Antibody Fv variants against small nuclear ribonucleoprotein G

Target, small nuclear ribonucleoprotein G from Alveolata: MGIFKSGSPADLRRFMDKRLDIKLNGKRHIVGLLRGYDNFMNLVLENTVEVTSKGNKEIGTVIIRGNSVVMWECLDKVHIK

Starting Fv, numbered sequentially along each chain: VH: QVQLQQSGADLVRPGASVKLSCTASGFTFTEYNMHWVKQRPEQGLEWIGRIDPESGETKYAPKFQDKATLTADTSSNTAYLQLSSLTSEDTAVYYCGRLDDKDSWGQGTTLTVSS VL: DIVMTQSQKLMSTSVGDRVSITCKASQIISIHLAWYQQKPGQSPKPLIYLAMKRHTGVPDRFTGSGSGTDFTLTINNVQSDDLADYFCLQDKNLPWTFGAGTKLELK

This is the structural model for those sequences.
């Protein structure tokens, strides 16, 4: 599946309610369910896990600033036409 | 790249103690937890506990709280599992491992407790 | 303690088949589920973490799915090298617990 560095807002609609693996600034890594987004790639994620070198942390519902997103990938299967 | 080299097989008598080692290379030892797992044919895989080598903080499964002691030596990049008051139930293969996104296991150490 | 149940102890298959190995948790564990492969005399080999994320170097014919309590490891286009024991691990709550395993063998 493709990795997105600079995703477009239109692509995010296809990924609503899908689990996203997101790399953030500062080598941070989170995985959560996409529940919302805007035109600036600000994201609302639910049931979010932060993957750290000392274990995984559940961080619940979070808002992710679009400018902190380095890249992301959808972990759930998405139909490709 | 990531390698976990475990100490060799050991044969010990009941009532004794043993200290198994796990030497890490290919990553920064202090940045990751080290986990220990016991495997027996009839009992399967059992998580013993983990240690944070940087702080020395440990967590144990309740079943192993009075059996196992985890330590780490950051100068040698080596984690240790000490098992005390050995019985035949301690005969098993013991693994060390990083159980994170770069999951890697040592080759295992066979411990035989025999009278 | 969270009990991880793999209801199939042994599965027989043929090269080229698709097989699905299930793992059920006694409590909700969200996506805190990993899959391992183990061959006789070897240490476990990691396949999947976070229920669905493949470890580096794992072929894409291995896929993980599920969330909550019901999880599946699917192997598409089974190859002879895939014949092994497969088990799950929950890492949601201490103590971490493993499933008893599912052995995959040739018909």
């Amino acid at each position: 599946m493709g990795i997105f560095k600079s995703g477009s807002p239109a692509d995010l609609r296809r990924f609503m309610d899908k689990r996203l693996d997101i790399k953030l600034n500062g080598k941070r890594h989170i995985v959560g369910l996409l529940r919302g987004y805007d035109n600036f790639m600000n994201l609302v994620l639910e049931n979010t896990v932060e993957v750290t070198s000392k274990g995984n942390k559940e961080i619940g519902t979070v808002i992710i600033r679009g400018n902190s997103v380095v890249m992301w990938e959808c972990l759930d299967k998405v139909h490709i036409k | 790249q990531v390698q976990l080299q475990q100490s060799g097989a050991d044969l010990v008598r009941p009532g004794a103690s043993v200290k198994l080692s796990c030497t890490a290379s290919g990553f920064t030892f202090t940045e990751y937890n080290m986990h220990w797992v016991k495997q027996r044919p009839e009992q399967g895989l059992e998580w013993i506990g983990r240690i944070d080598p940087e702080s020395g903080e440990t967590k144990y499964a309740p079943k192993f709280q009075d059996k196992a002691t985890l330590t780490a030596d950051t100068s040698s990049n080596t984690a240790y599992l000490q098992l005390s008051s050995l019985t035949s139930e301690d005969t098993a293969v013991y693994y060390c491992g990083r159980l994170d996104d770069k999951d890697s296991w040592g080759q295992g150490t066979t411990l035989t407790v025999s009278s | 303690d969270i009990v991880m149940t793999q209801s199939q102890k042994l599965m027989s298959t043929s090269v080229g088949d698709r097989v699905s190995i299930t793992c059920k948790a006694s409590q909700i564990i969200s996506i805190h589920l990993a899959w391992y492969q183990q061959k006789p005399g070897q240490s476990p080999k990691p396949l999947i973490y976070l229920a669905m994320k493949r470890h580096t170097g794992v072929p894409d014919r291995f896929t993980g799915s599920g969330s909550g309590t019901d999880f599946t490891l699917t192997i598409n286009n089974v190859q002879s090298d895939d014949l092994a024991d497969y088990f799950c691990l929950q890492d949601k709550n201490l103590p971490w617990t493993f499933g008893a395993g599912t052995k995959l063998e040739l018909k």

All structures and outcomes here are computed predictions, with no experimental confirmation.

1. If heavy S55->N / D100->N / D101->E were made, binding would probably improve over the starting design. In CDR-H3, heavy D100 only grazes target S53, whereas N100 hydrogen bonds to its backbone. The longer heavy E101 keeps the contact with target V51 and adds a hydrogen bond to target H29. Heavy 55 has no steady contact either way, and light H32 loses its packing against target E58. The new bonds plausibly explain the gain, though no substitution is tested alone. This variant becomes the baseline.

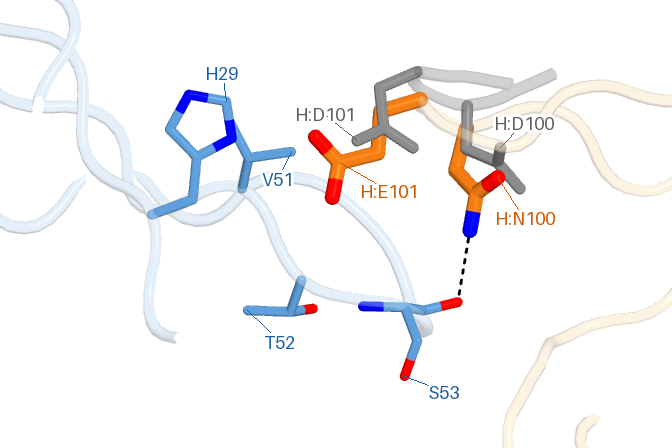
Heavy D100->N / D101->E, with old side chains in gray, new ones in orange and target H29, V51, T52 and S53 in blue. Each close-up shows one of several predicted models, with close polar atoms joined by dashes; the text follows the consensus of the predictions, so the two can differ.

2. As far as predicted binding goes, heavy Y32->A / D52->F / light S30->M is highly detrimental. In the baseline, heavy Y32 rests against target S53, heavy D52 forms a salt bridge with target K54, and light S30 brushes target E58. The variant cannot be placed reliably on the target. Removing both a ring and a charge partner from the target's S53–K54 loop is a likely cause.

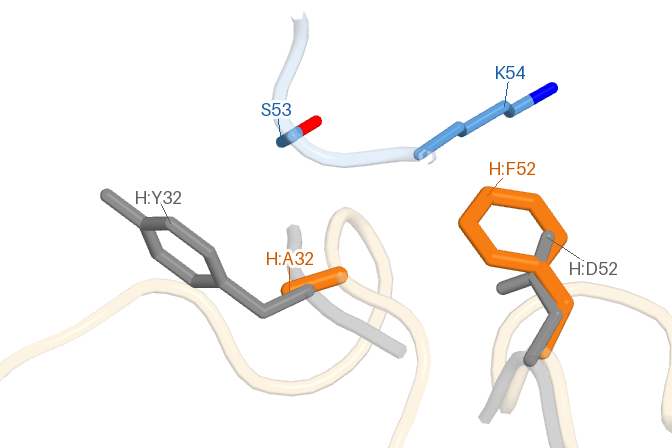
Heavy Y32->A / D52->F beside target S53 and K54.

3. The thing to know about heavy E57->D is that it leaves the predicted interaction about where it was. Neither acid at this CDR-H2 position has a steady target contact, which probably explains why shortening it matters little. Light H32 regains its packing against target E58, but the baseline stays.

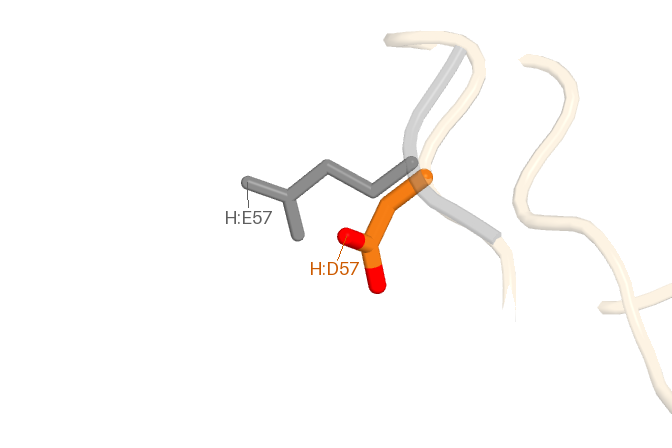
Heavy E57->D, with no target residue near enough to be drawn.

4. With heavy E31->Q / Y32->E / light H32->Q, the binder is predicted to hold the target less firmly. Heavy Q31 keeps the backbone hydrogen bond to target S53, but heavy E32 only skims the loop where the tyrosine sat against it. Light H32 lay against target V49 and hydrogen bonded to target E58, while Q32 makes only glancing contact with these and target N56. Heavy E101 also slips off target V51. Trading two rings for flexible polar chains seems the likeliest cost.

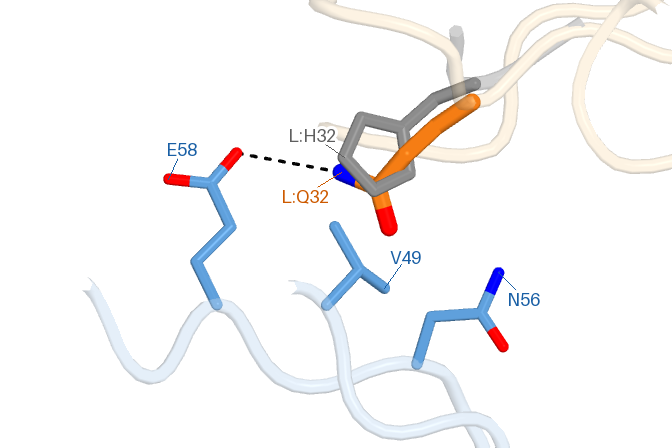
Light H32->Q near target V49, N56 and E58.

5. Modeling suggests that, upon heavy E31->V, the binder roughly retains its affinity. This CDR-H1 residue hydrogen bonds to target S53 through its backbone, which valine can do equally well, and V31 adds a backbone bond to target K54. The acidic side chain appears dispensable, but the substitution offers no clear gain and is not kept.

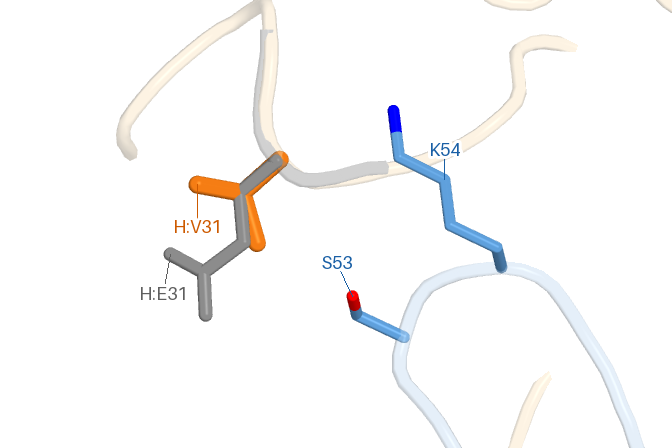
Heavy E31->V beside target S53 and K54.

6. Following heavy N100->W / light S30->A, the target is expected to be bound far more weakly than by the baseline. No dependable complex emerges. Tryptophan replaces the small amide that bonds to the backbone of target S53, and may be too large to fit beside that loop. Light S30 has only a faint contact with target E58 to lose, though its share is not separated.

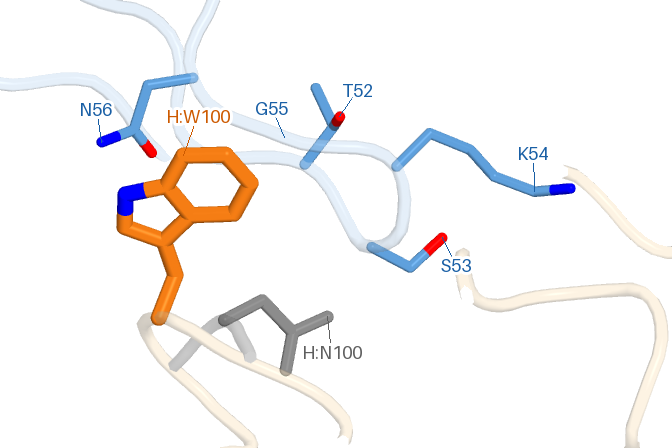
Heavy N100->W beside target residues T52 through N56.

7. If light D91->E / L94->V were made, binding would probably be stronger. Both sit in CDR-L3. Light 91 just brushes target N56 as either acid, and light 94 has no steady contact as leucine or valine. The contacts do not explain the gain, and neither substitution can be credited alone. Both are carried into the new baseline.

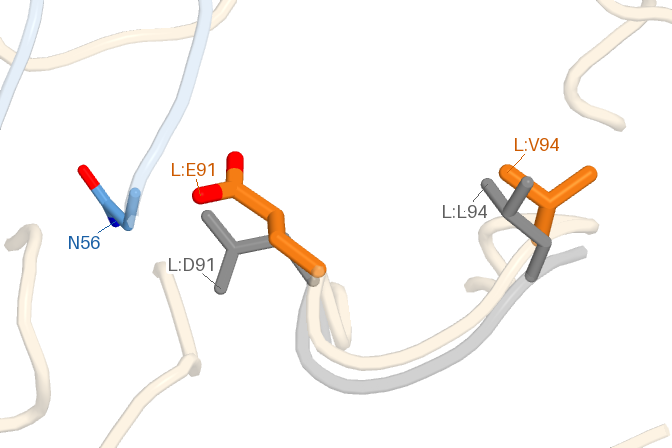
Light D91->E / L94->V near target N56.

8. For predicted binding, heavy E31->D / E54->W / light I31->G is severely detrimental. The model finds no trustworthy arrangement of the complex. Heavy 31 bonds through its backbone and has already tolerated valine, so suspicion falls on the other two. Heavy E54->W removes a salt bridge with target K54, and light I31->G removes the side chain that covers target R19, V31 and V49.

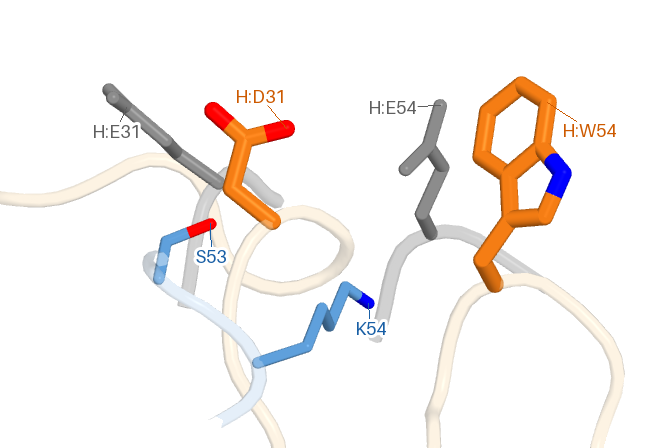
Heavy E31->D / E54->W near target S53 and K54.

9. The point about heavy D52->F is that it weakens the predicted interaction. Phenylalanine still lies against target K54 but cannot pair with its charge. The lysine also loses its backbone hydrogen bond with heavy T30, its packing with heavy N33 and its salt bridge with heavy E54. This single substitution suggests that the CDR-H2 aspartate holds the lysine where the neighboring residues can reach it.

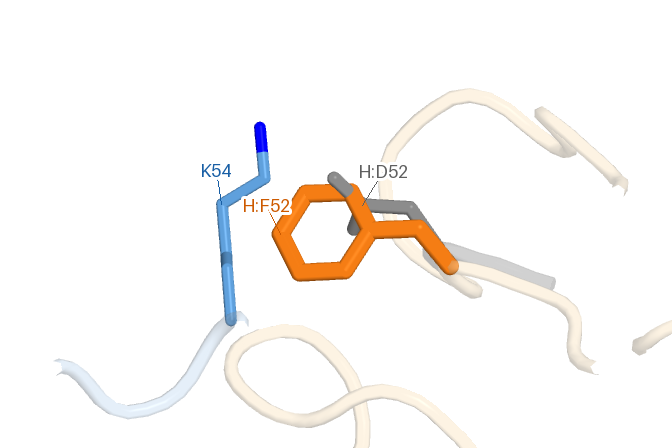
Heavy D52->F beside target K54.

10. With light L50->Y / K92->R, the binder is predicted to hold the target much less firmly. In the baseline, light L50 sits against target V51 and light K92 against target E58, while the variant yields no reliable binding geometry. Arginine preserves the positive charge, so a tyrosine crowding the target's strands is the more tempting explanation, although either substitution could contribute.

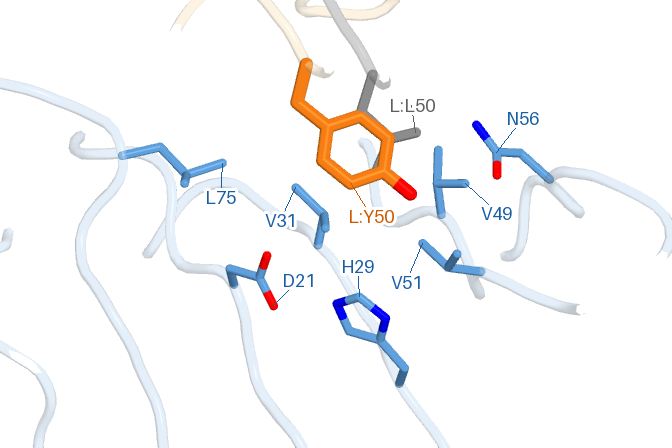
Light L50->Y among target D21, H29, V31, V49, V51, N56 and L75.

11. Modeling suggests that, upon light M52->V, affinity stays about the same. In CDR-L2, methionine reaches target R19 and L75, while the shorter valine touches only L75. The contact with the arginine therefore seems to add little. The baseline keeps methionine.

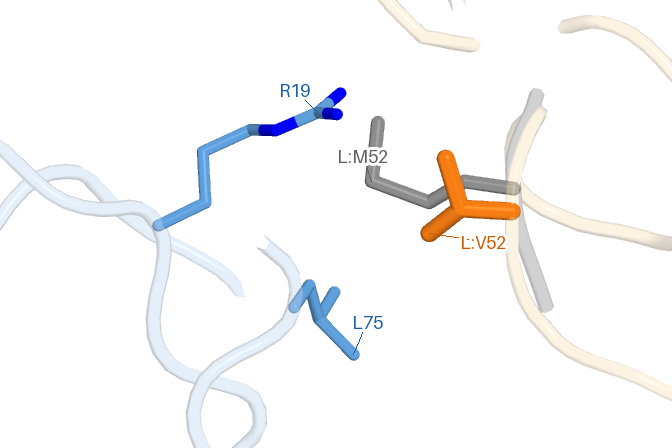
Light M52->V near target R19 and L75.

12. Following heavy Y32->I / light S30->T / L50->Q, predicted binding falls far below the baseline. The binder has no well-defined placement, so the new contacts are unknown. The variant removes the ring against target S53, adds a methyl group near target E58, and puts a polar amide where leucine met target V51. That amide would be a poor partner for a valine, but the three effects cannot be separated.

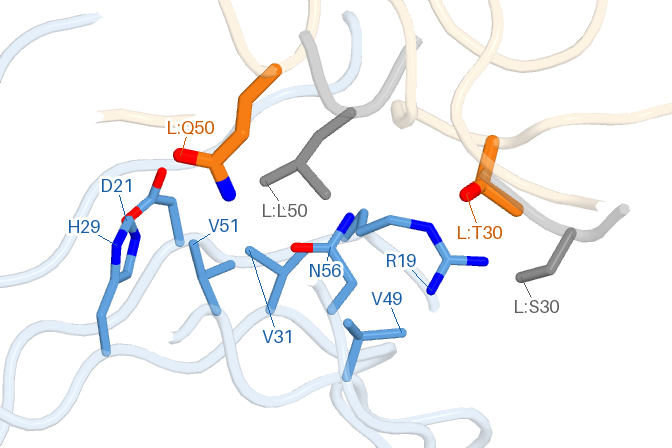
Light S30->T / L50->Q near target R19, V31, V49 and V51.

13. If light S30->Y / I31->Y / M52->W were made, binding would probably be badly compromised. Light Y30 touches target N47, and light Y31 keeps the isoleucine's contacts while hydrogen bonding to that residue's backbone. Light W52 retains target L75 but not R19, which gains a hydrogen bond from the backbone of light G66. However, light H32 loses its hydrogen bond to target E58, and light K53 its packing against target D21. The large rings may shift the light chain, costing more than the new contacts return.

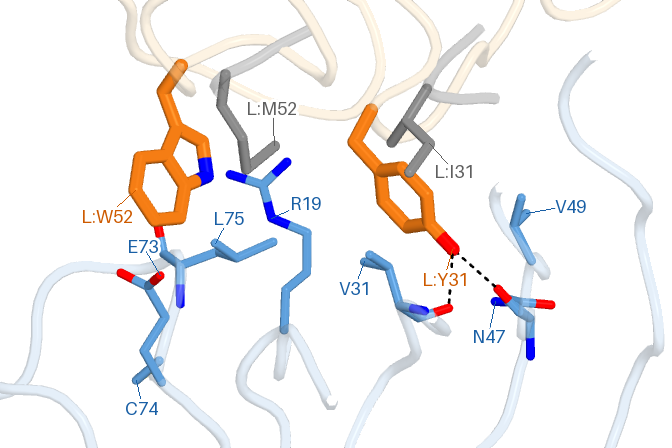
Light I31->Y / M52->W near target R19, V31, N47, V49 and L75.

14. As far as predicted binding goes, light K53->I is beneficial. The CDR-L2 lysine forms salt bridges with target D21 and E73 and leans on target L75, and isoleucine keeps only the leucine contact. Nearby, light framework residue Y49 now meets target H29, and light L50 moves from target V51 to V31 and V49. Exposed salt bridges often contribute little because water competes for the charges, and better nonpolar packing appears to outweigh them here. This variant becomes the baseline.

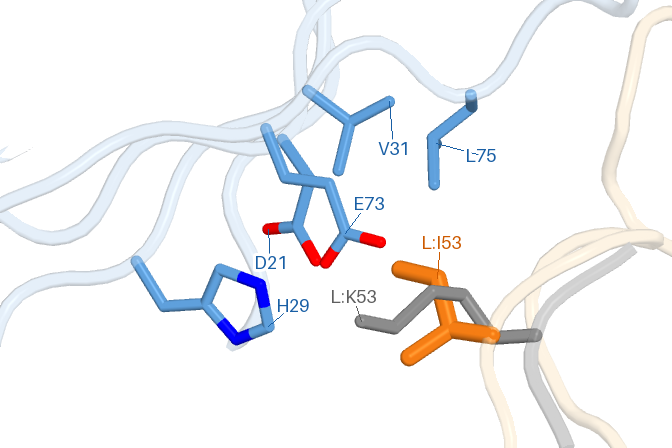
Light K53->I near target D21, H29, V31, E73 and L75.

15. The thing to know about heavy E54->W / light Y49->W / K92->N is that it greatly weakens the predicted interaction. Heavy W54 only grazes target K54, and light N92 has no steady contact, so the salt bridges to target K54 and E58 both disappear. Light W49 extends from target H29 to V51, while the heavy E31 backbone and light S30 gain hydrogen bonds to target K54 and E58, respectively. These additions apparently cannot replace the lost charge pairs.

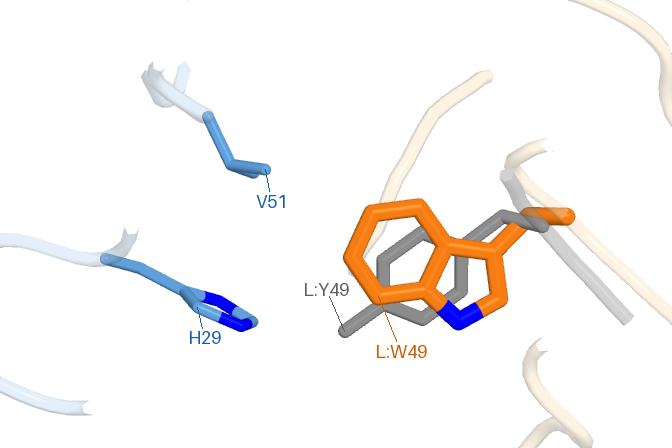
Light Y49->W beside target H29 and V51.

16. With light L50->F, the binder is predicted to hold the target far less firmly. Leucine fits against target V31 and V49, but with phenylalanine the model cannot settle on a complex. Both side chains are hydrophobic, so shape is the probable problem, as a rigid ring may not fit where a branched chain does. This agrees with the earlier tyrosine variant.

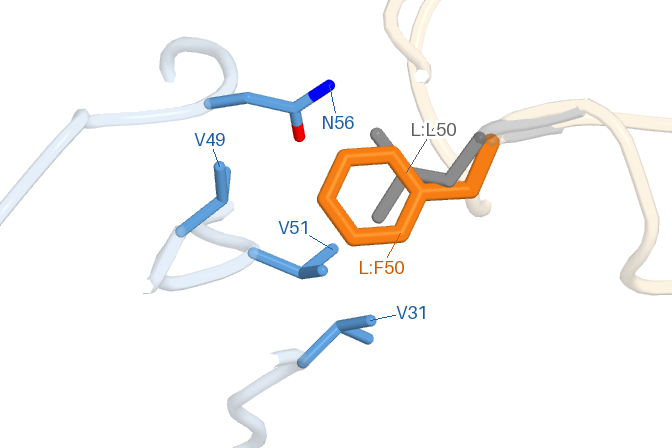
Light L50->F near target V31, V49, V51 and N56.

17. Modeling suggests that, upon heavy Y32->G / N33->D, the binder loses much of its affinity. No credible bound structure results. Glycine removes the ring against target S53. Heavy N33 lies along target K54 and hydrogen bonds to its backbone, and aspartate, though nearly the same shape, lacks the amide's donor group. Either change could loosen the hold of CDR-H1 on this loop.

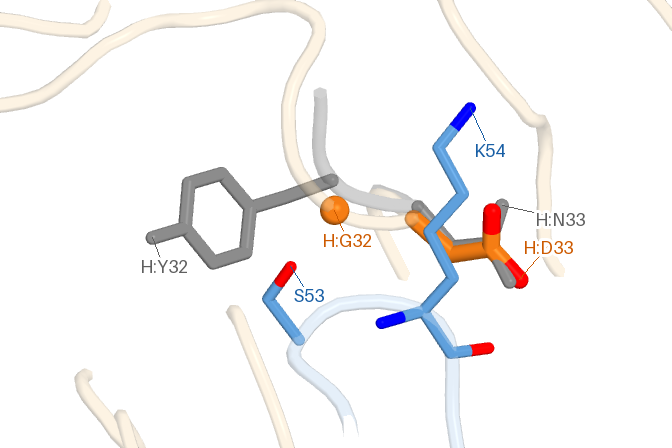
Heavy Y32->G / N33->D beside target S53 and K54.

18. Following heavy N33->T / D52->Y / N100->S, the target is expected to be bound less well than by the baseline. Heavy T33 preserves the asparagine's contacts and adds a backbone-to-backbone bond with target S53. Heavy S100 loses the asparagine's bond to target S53 and merely brushes target T52. Heavy Y52 touches target K54 without a salt bridge, and the lysine's links to heavy T30 and E54 vanish too. The resemblance to heavy D52->F suggests that losing the aspartate is part of the cause.

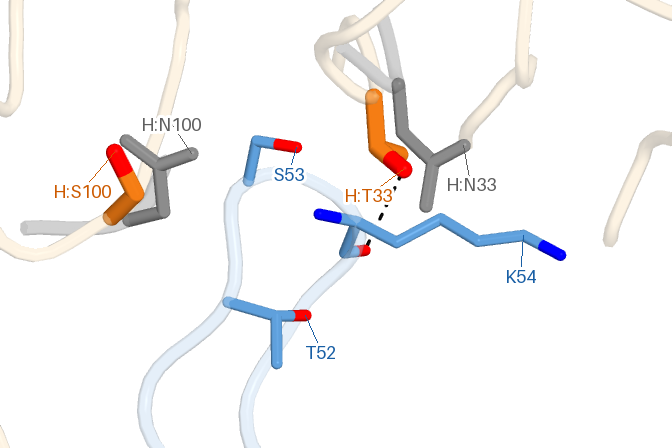
Heavy N33->T / N100->S near target T52, S53 and K54.

The best design is variant 14, which carries heavy S55->N / D100->N / D101->E and light K53->I / D91->E / L94->V. It has a confidently modeled interface and is predicted to bind far better than the starting Fv.

Final sequence: VH: QVQLQQSGADLVRPGASVKLSCTASGFTFTEYNMHWVKQRPEQGLEWIGRIDPENGETKYAPKFQDKATLTADTSSNTAYLQLSSLTSEDTAVYYCGRLNEKDSWGQGTTLTVSS VL: DIVMTQSQKLMSTSVGDRVSITCKASQIISIHLAWYQQKPGQSPKPLIYLAMIRHTGVPDRFTGSGSGTDFTLTINNVQSDDLADYFCLQEKNVPWTFGAGTKLELK

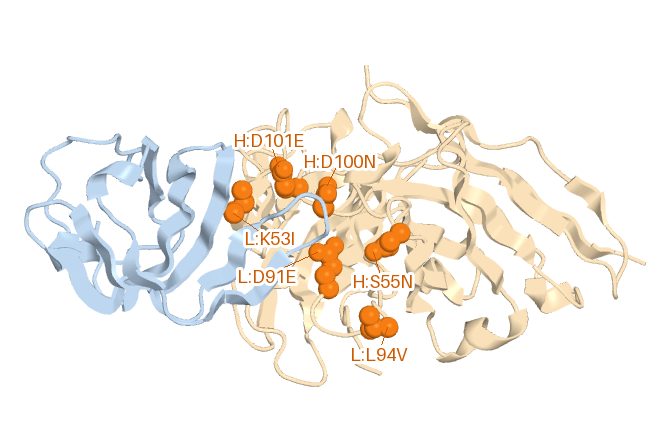
The whole final complex, with the target in pale blue, the binder in pale orange and side chains that differ from the start as orange spheres.

The predictions favor a heavy chain that grips the target's S53–K54 loop with charge and hydrogen bonds. Acids at heavy 52 and 54 pair with target K54, with the clearest evidence for D52. Heavy N33 and N100 bond to the loop's backbone, and heavy Y32 rests against it. Every variant that replaces this tyrosine does worse, though always alongside other substitutions. Heavy T30 and E31 contribute through their backbones, and heavy E101 lies against target V51.

On the light chain, the predictions favor medium-sized aliphatic side chains. Light I31, L50 and I53 cover target R19, V31, V49 and L75, and isoleucine at light 53 is preferred to a salt-bridging lysine. Light Y49 meets target H29, while light H32 and K92 supply a hydrogen bond and a positive charge to target E58. Heavy 31, heavy 57 and light 52 each tolerate the smaller residue tested alone there.

The predictions argue against an aromatic ring at light 50 or heavy 52. More tentatively, they disfavor tryptophan at heavy 54 or 100 and several large rings at once across CDR-L1 and CDR-L2.